The target was a DUF6916 family protein from Sphingorhabdus sp.

Target sequence: MSDSEIPFRPMLLEEFTPLLGRVFSADCEPKAAEISLVEAYPLRENAYANRPPFMLIFHSSPEVFLVEGVYVLRCANWGPDRIAIAPIMAPANGMPGQYYQAVFS

Starting binder: EKMIGYVKLSDGSAYYIVLDDDGKYRLYYAEGFNGEIAEDRVFLAEVDEDEEDVAEKFEEIVLENVDDGDLVSAIYQLEYVERLIEEMKKSR

The two are predicted to dock like this:
Amino acid sequence: MSDSEIPFRPMLLEEFTPLLGRVFSADCEPKAAEISLVEAYPLRENAYANRPPFMLIFHSSPEVFLVEGVYVLRCANWGPDRIAIAPIMAPANGMPGQYYQAVFS
Amino acid sequence: EKMIGYVKLSDGSAYYIVLDDDGKYRLYYAEGFNGEIAEDRVFLAEVDEDEEDVAEKFEEIVLENVDDGDLVSAIYQLEYVERLIEEMKKSR
């Protein structure tokens, strides 16, 4: 089954809060990359959102670098599902490595 | 000089904040933003922390200048940038 056969679906923040601290695999070449879900929180509501908006922040070790894009993610019994992520600046007291965000609105 | 945060637009341009070696925050705009401070950047404002809040000034400039199509994305990016600015202030 190719990655193109996994459709986008609506998601809610509540799917991810039990997964805080867990490692997700992101399908990529030559092998899956590991990123950890380190934050999940609601964003300010607005009239244009189709759902309550929320943010996920992921972290990876320094040797993993994902460009902005859509990835198939998996974590234990969650997924596979498509999530768009983008690199962001690390927080000042963050762990070494790379940080990414996924915004759902 | 040190990049503190940025808001990237759908056309590949960005607004960003730099903490310069003199300890002042300066706000810039650049086309073709690649995450680094651009040589051909456009200066927008210098912020004196004694007189105004840099996060509020940055938000004002960004929201006054982005197209409607970028507005919601800019708002969420500004929320994260505000957090980065507060972390910088605590570390100084």

Every structure and outcome here came from a computational model, so take them as plausible predictions that no experiment has checked.

The first trial put methionine in place of Tyr76 and phenylalanine in place of Glu79, on the binder's second helix. The tyrosine had rested against the target's Leu43, Pro53, Val103 and Ser105 and hydrogen-bonded to Asn46; the glutamate had touched Leu43. The bottom line was poorer predicted binding. The variant could not be placed reliably, but losing a ring that both packed and hydrogen-bonded may have hurt.

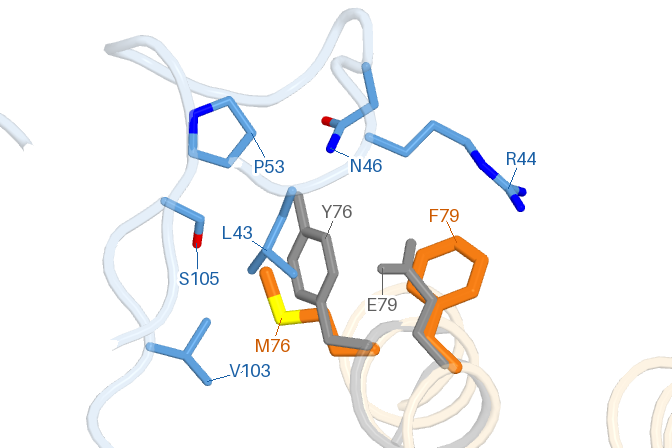
Methionine 76 and phenylalanine 79 (orange), overlaid on the earlier pose with its old side chains (gray), beside target Leu43, Arg44, Asn46, Pro53, Val103 and Ser105 (blue). Only one of the repeated predictions is pictured each time, with dashes for its possible hydrogen bonds; the description keeps to bonds found in a majority of the models.

Back on the starting design, trial two put glutamine in place of Tyr76 and methionine in place of Arg83, which had reached from the same helix to form a salt bridge with the target's Glu39. Relative to the start, the modelled association weakened sharply. Again no dependable pose emerged; either the missing ring or the missing charge could have been responsible.

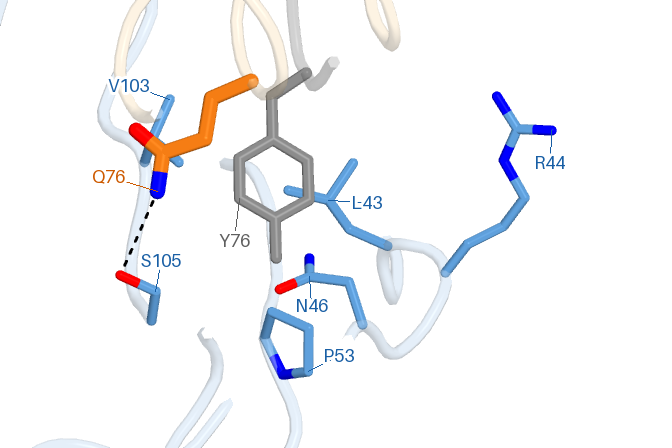
Glutamine in place of Tyr76, near target Leu43, Asn46, Pro53 and Val103.

Trial three put glycine in place of the binder's loop residue Glu49 and glutamate in place of Gly69, on the second helix. Neither had made steady contact. With these in place, predicted binding rose, and both were kept. The new residues also stayed clear of the target, but binder Arg83 now lay against target Tyr41 and hydrogen-bonded to it, suggesting an indirect effect.

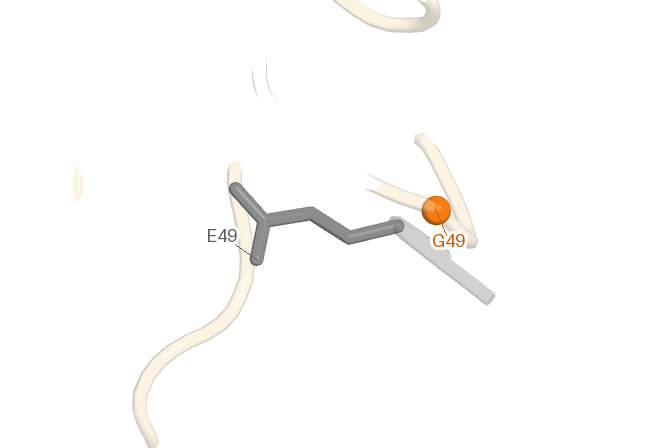
Glycine in place of Glu49, with no target residue nearby.

Next came proline in place of Ala38, in a binder loop without steady contacts, and leucine in place of Met88, which had grazed the target's Ala92 from the second helix. The upshot was improved predicted binding, so both went forward. Leu88 settled against Ala92, and binder Tyr76 gained a hydrogen bond to target Ser105. Leucine may have fitted better, or proline may have stiffened the loop.

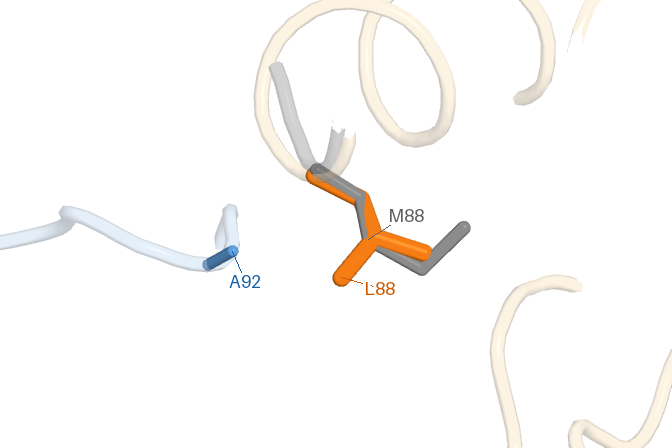
Leucine in place of Met88, beside target Ala92.

Trial five put tyrosine in place of Leu63, on the first helix, and alanine in place of Lys90, on the second; neither had engaged the target. Relative to the best design so far, the computed association weakened, and the pair was dropped. Both positions remained out of contact. Elsewhere, binder Glu87 gained a hydrogen bond to target Ala92's backbone but left Pro91, Tyr76 lost its bond to Ser105, and Arg83 stopped packing against Tyr41. Perhaps the helix had shifted.

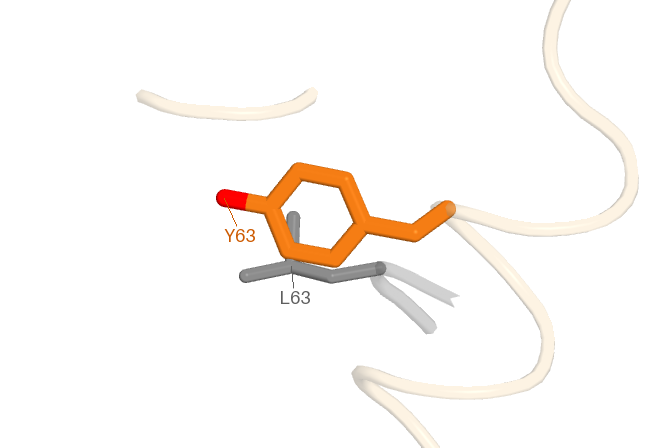
Tyrosine in place of Leu63, with no target residue in range.

Trial six stayed on the second helix, with isoleucine in place of Leu71, which had touched target Tyr48, and alanine in place of Glu87, which had touched target Pro91 and hydrogen-bonded to Asn93. With these substitutions, modelled binding rose, and both were retained. Ile71 still met Tyr48, while Ala87 only brushed Pro91, Ala92 and Asn93. The glutamate's bond was apparently dispensable, though the contacts did not explain the gain.

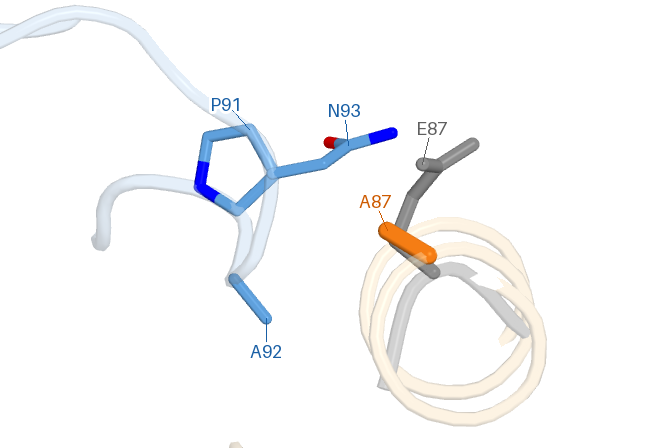
Alanine in place of Glu87, facing target Pro91, Ala92 and Asn93.

Then came leucine in place of Ile85 and lysine in place of Glu86, second-helix residues with no steady partner on the target. The verdict was poorer predicted binding, and neither was kept. No contacts appeared, leaving the cause unclear.

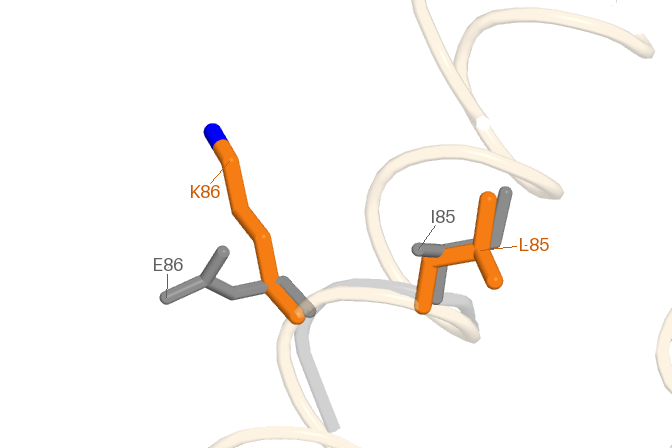
Leucine in place of Ile85 and lysine in place of Glu86, with no target residue close by.

Trial eight put tyrosine in place of Gly5, which had skimmed target Met89 from the first strand, and glycine in place of the binder's own Glu39, a loop residue without steady contacts. Against the best design so far, the predicted association hardly changed, and the pair was set aside. Tyr5 met target Met89 and Pro91 and hydrogen-bonded to Ala92's backbone, and binder Tyr80 gained packing against Met89. But binder Met3 lost Met89 and Leu88 lost Ala92, so gains and losses may have cancelled.

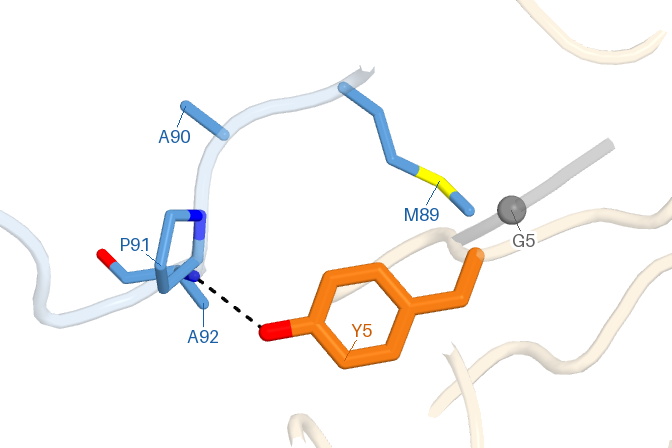
Tyrosine in place of Gly5, alongside target Met89 through Ala92.

Trial nine put isoleucine in place of Tyr6, a first-strand residue lying against target Met89, and tryptophan in place of Glu82, whose salt bridge had linked the second helix to target Arg44. With these in place, computed binding fell, and both were discarded. Ile6 still reached Met89, while Trp82 found no steady partner. The lost charge pair was a plausible cause, though the missing tyrosine ring might also have mattered.

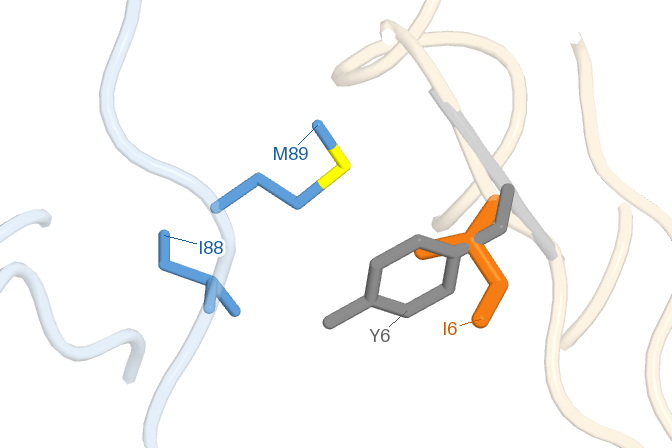
Isoleucine in place of Tyr6, near target Ile88 and Met89.

Trial ten brought valine in place of Ile4, which had grazed target Met89 from the first strand, and asparagine in place of Glu59, a first-helix salt-bridge partner of target Arg44. The bottom line was improved predicted binding, and both were carried forward. Val4 still grazed Met89, Asn59 made no steady contact, and the hydrogen bond from binder Arg83 to target Tyr41, which had lapsed along the way, returned. Perhaps Arg44 was already well served by the second helix's glutamates.

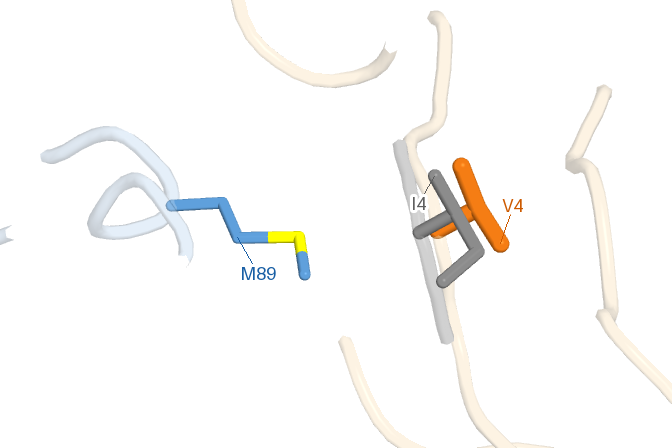
Valine in place of Ile4, beside target Met89.

Trial eleven put leucine in place of Met3, which had leaned on target Met89 from the first strand, and isoleucine back in place of Val4. Compared with the best design so far, the modelled association was about the same, so Met3 and Val4 stayed. Both contacts persisted, suggesting that similar hydrophobic side chains were interchangeable here.

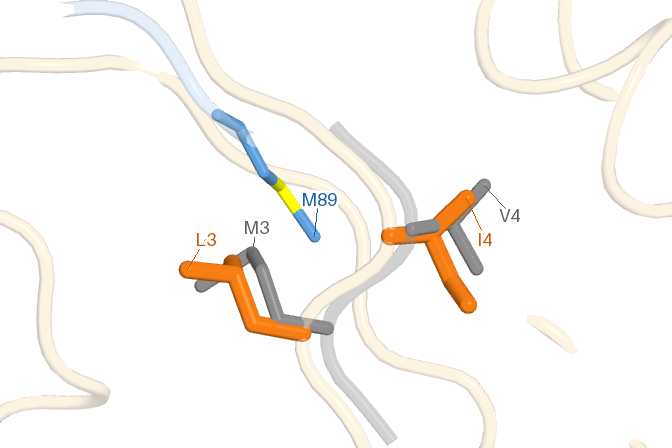
Leucine in place of Met3 and isoleucine in place of Val4, by target Met89.

Trial twelve returned to the second helix, with glutamine in place of Glu79 and asparagine in place of Ser91. The glutamate had packed against target Leu43 and Arg44, hydrogen-bonding to the arginine's backbone and pairing with its charge; the serine had brushed target Ala92. With these substitutions, predicted binding stayed level, and neither was adopted. Gln79 kept everything but the salt bridge, and Asn91 rested on Ala92. Shape and hydrogen bonding probably mattered more than charge at position 79.

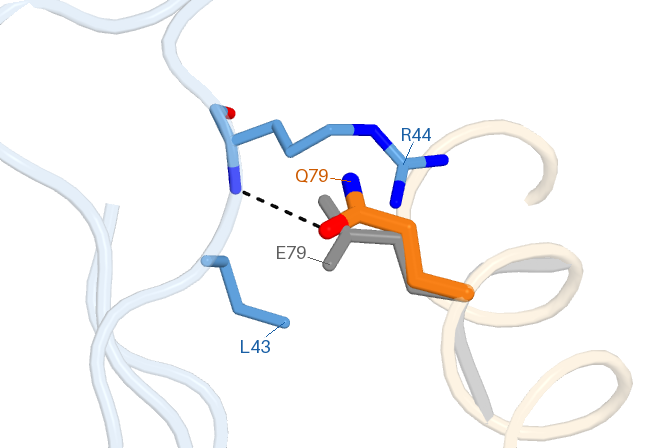
Glutamine in place of Glu79, against target Leu43 and Arg44.

On the same helix, trial thirteen put valine in place of Leu84, which had sat against target Met89 and Pro91, and isoleucine in place of Ala87, which had skimmed Pro91 through Asn93. The result was poorer computed binding, and the pair was dropped. Ile87 packed against Pro91 and Asn93, but Val84 lost contact and Arg83 lost its bond to target Tyr41. Valine was probably too short, and two beta-branched residues may also have strained the helix.

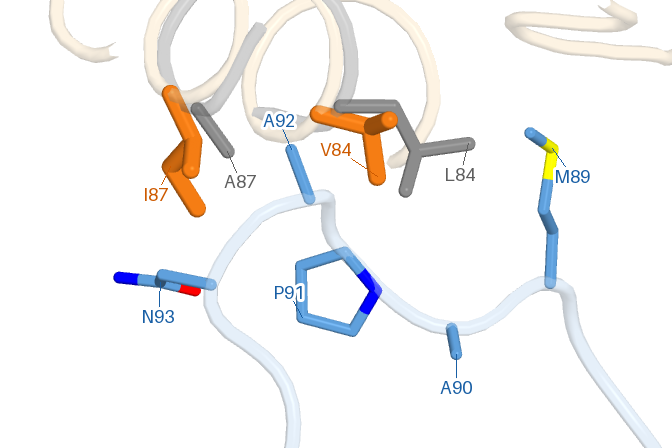
Valine in place of Leu84 and isoleucine in place of Ala87, opposite target Met89 through Asn93.

Trial fourteen put aspartate in place of Tyr6 and glycine in place of Leu84, two binder residues that had packed against target Met89. Relative to the best design so far, the predicted association weakened greatly, and both were rejected. Asp6 scarcely reached Met89, Gly84 held no contact, and Arg83 again lost its bond to Tyr41. The likely cost was stripping hydrophobic cover from the methionine, perhaps with glycine loosening the helix.

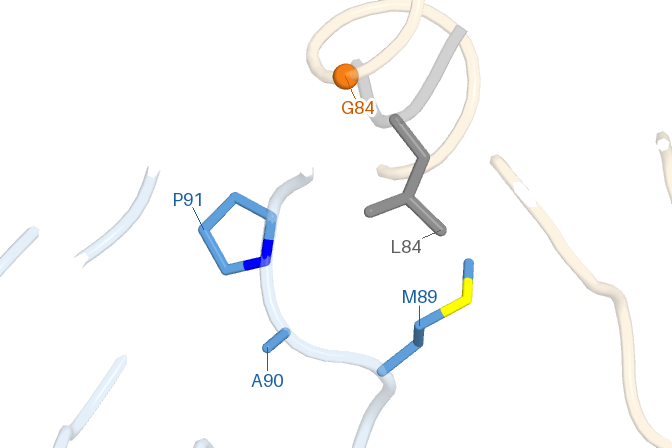
Glycine in place of Leu84, near target Met89, Ala90 and Pro91.

Next came leucine in place of Tyr76, by now hydrogen-bonded to both Asn46 and Ser105 on the target, and serine in place of Glu82, the partner of target Arg44. With these in place, modelled binding fell steeply, and neither was kept. Leu76 retained only target Val103, Ser82 made no bridge, and binder Glu79 lost its bond to Arg44's backbone. Both shorter side chains apparently lacked the reach and chemistry of their predecessors.

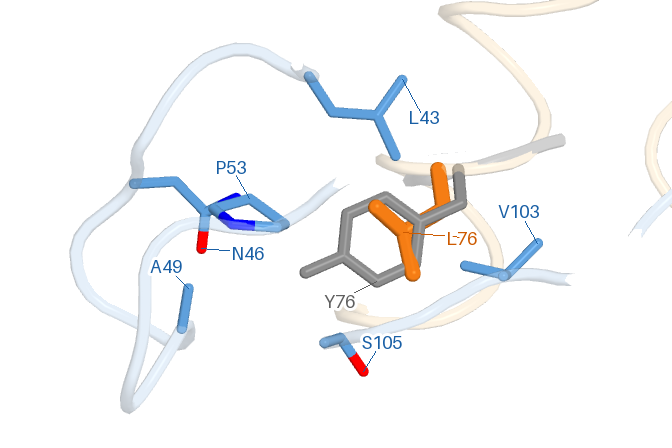
Leucine in place of Tyr76, among target Leu43, Asn46, Pro53, Val103 and Ser105.

Trial sixteen again put leucine in place of Tyr76, this time with leucine in place of Tyr6, the neighbour of target Met89. The upshot was far poorer predicted binding, so both tyrosines stayed. Leu76 touched target Leu43 and Val103 without hydrogen bonds, and Leu6 only grazed Met89. Hydrophobicity alone seemed unable to replace this pair of rings.

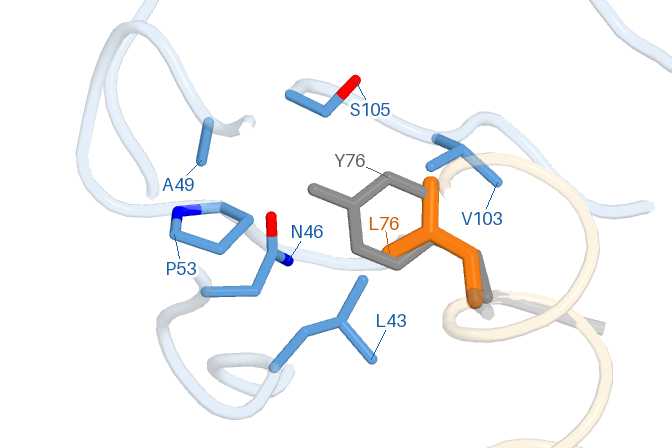
Leucine in place of Tyr76, with target Leu43, Asn46, Ala49, Pro53, Val103 and Ser105.

Trial seventeen revisited glutamine in place of Glu79, the partner of target Leu43 and Arg44, adding isoleucine in place of Leu88, which had rested on target Ala92. Against the best design so far, the computed association was essentially unaltered, and the pair was not adopted. Gln79 again gave up only its salt bridge, while Ile88 just brushed Ala92, suggesting that neither loss mattered much.

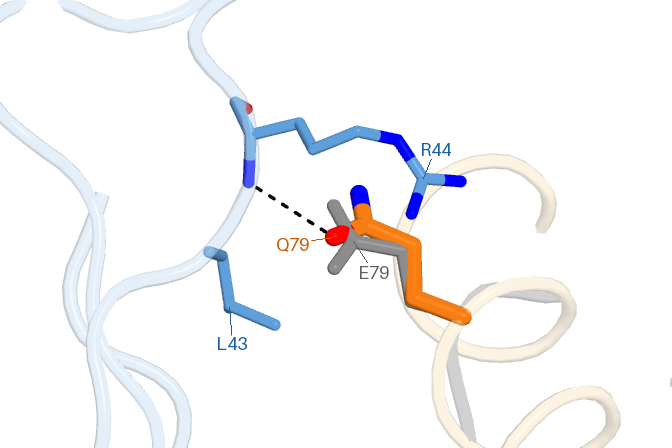
Glutamine in place of Glu79, next to target Leu43 and Arg44.

The overall best design was therefore the one from trial ten, carrying Val4, Pro38, Gly49, Asn59, Glu69, Ile71, Ala87 and Leu88. It was predicted to bind far better than the start, with a confidently modelled interface.

Final binder: EKMVGYVKLSDGSAYYIVLDDDGKYRLYYAEGFNGEIPEDRVFLAEVDGDEEDVAEKFNEIVLENVDDEDIVSAIYQLEYVERLIEALKKSR

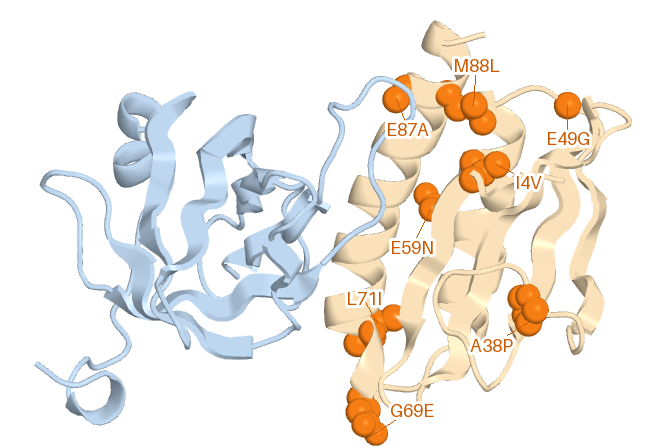
The final complex, with the target pale blue, the binder pale orange and side chains that differ from the start as orange spheres.

So what did this target want? The predictions favored a helix presenting tyrosine at 76, packing against target Leu43, Pro53 and Val103 and hydrogen-bonding to Asn46 and Ser105. Binder Ile71, Val72 and Ile75 gave target Tyr48 a hydrophobic surface, while binder Tyr80, never substituted, met target Ile57, Ile88 and the backbone of Met89. That methionine seemed to prefer substantial hydrophobic neighbours, supplied by the binder's Met3, Tyr6 and Leu84. Nearby, binder Leu88 covered target Ala92, and alanine sufficed at 87.

On the polar side, the predictions favored arginine at 83 for target Glu39 and Tyr41, and, for target Arg44, glutamate at 82 with glutamate or glutamine at 79. They disfavored variants that replaced Tyr76 or Tyr6, shortened Leu84, or removed the charge at 82 or 83. Because substitutions always came in pairs, each of those individual preferences remained an inference.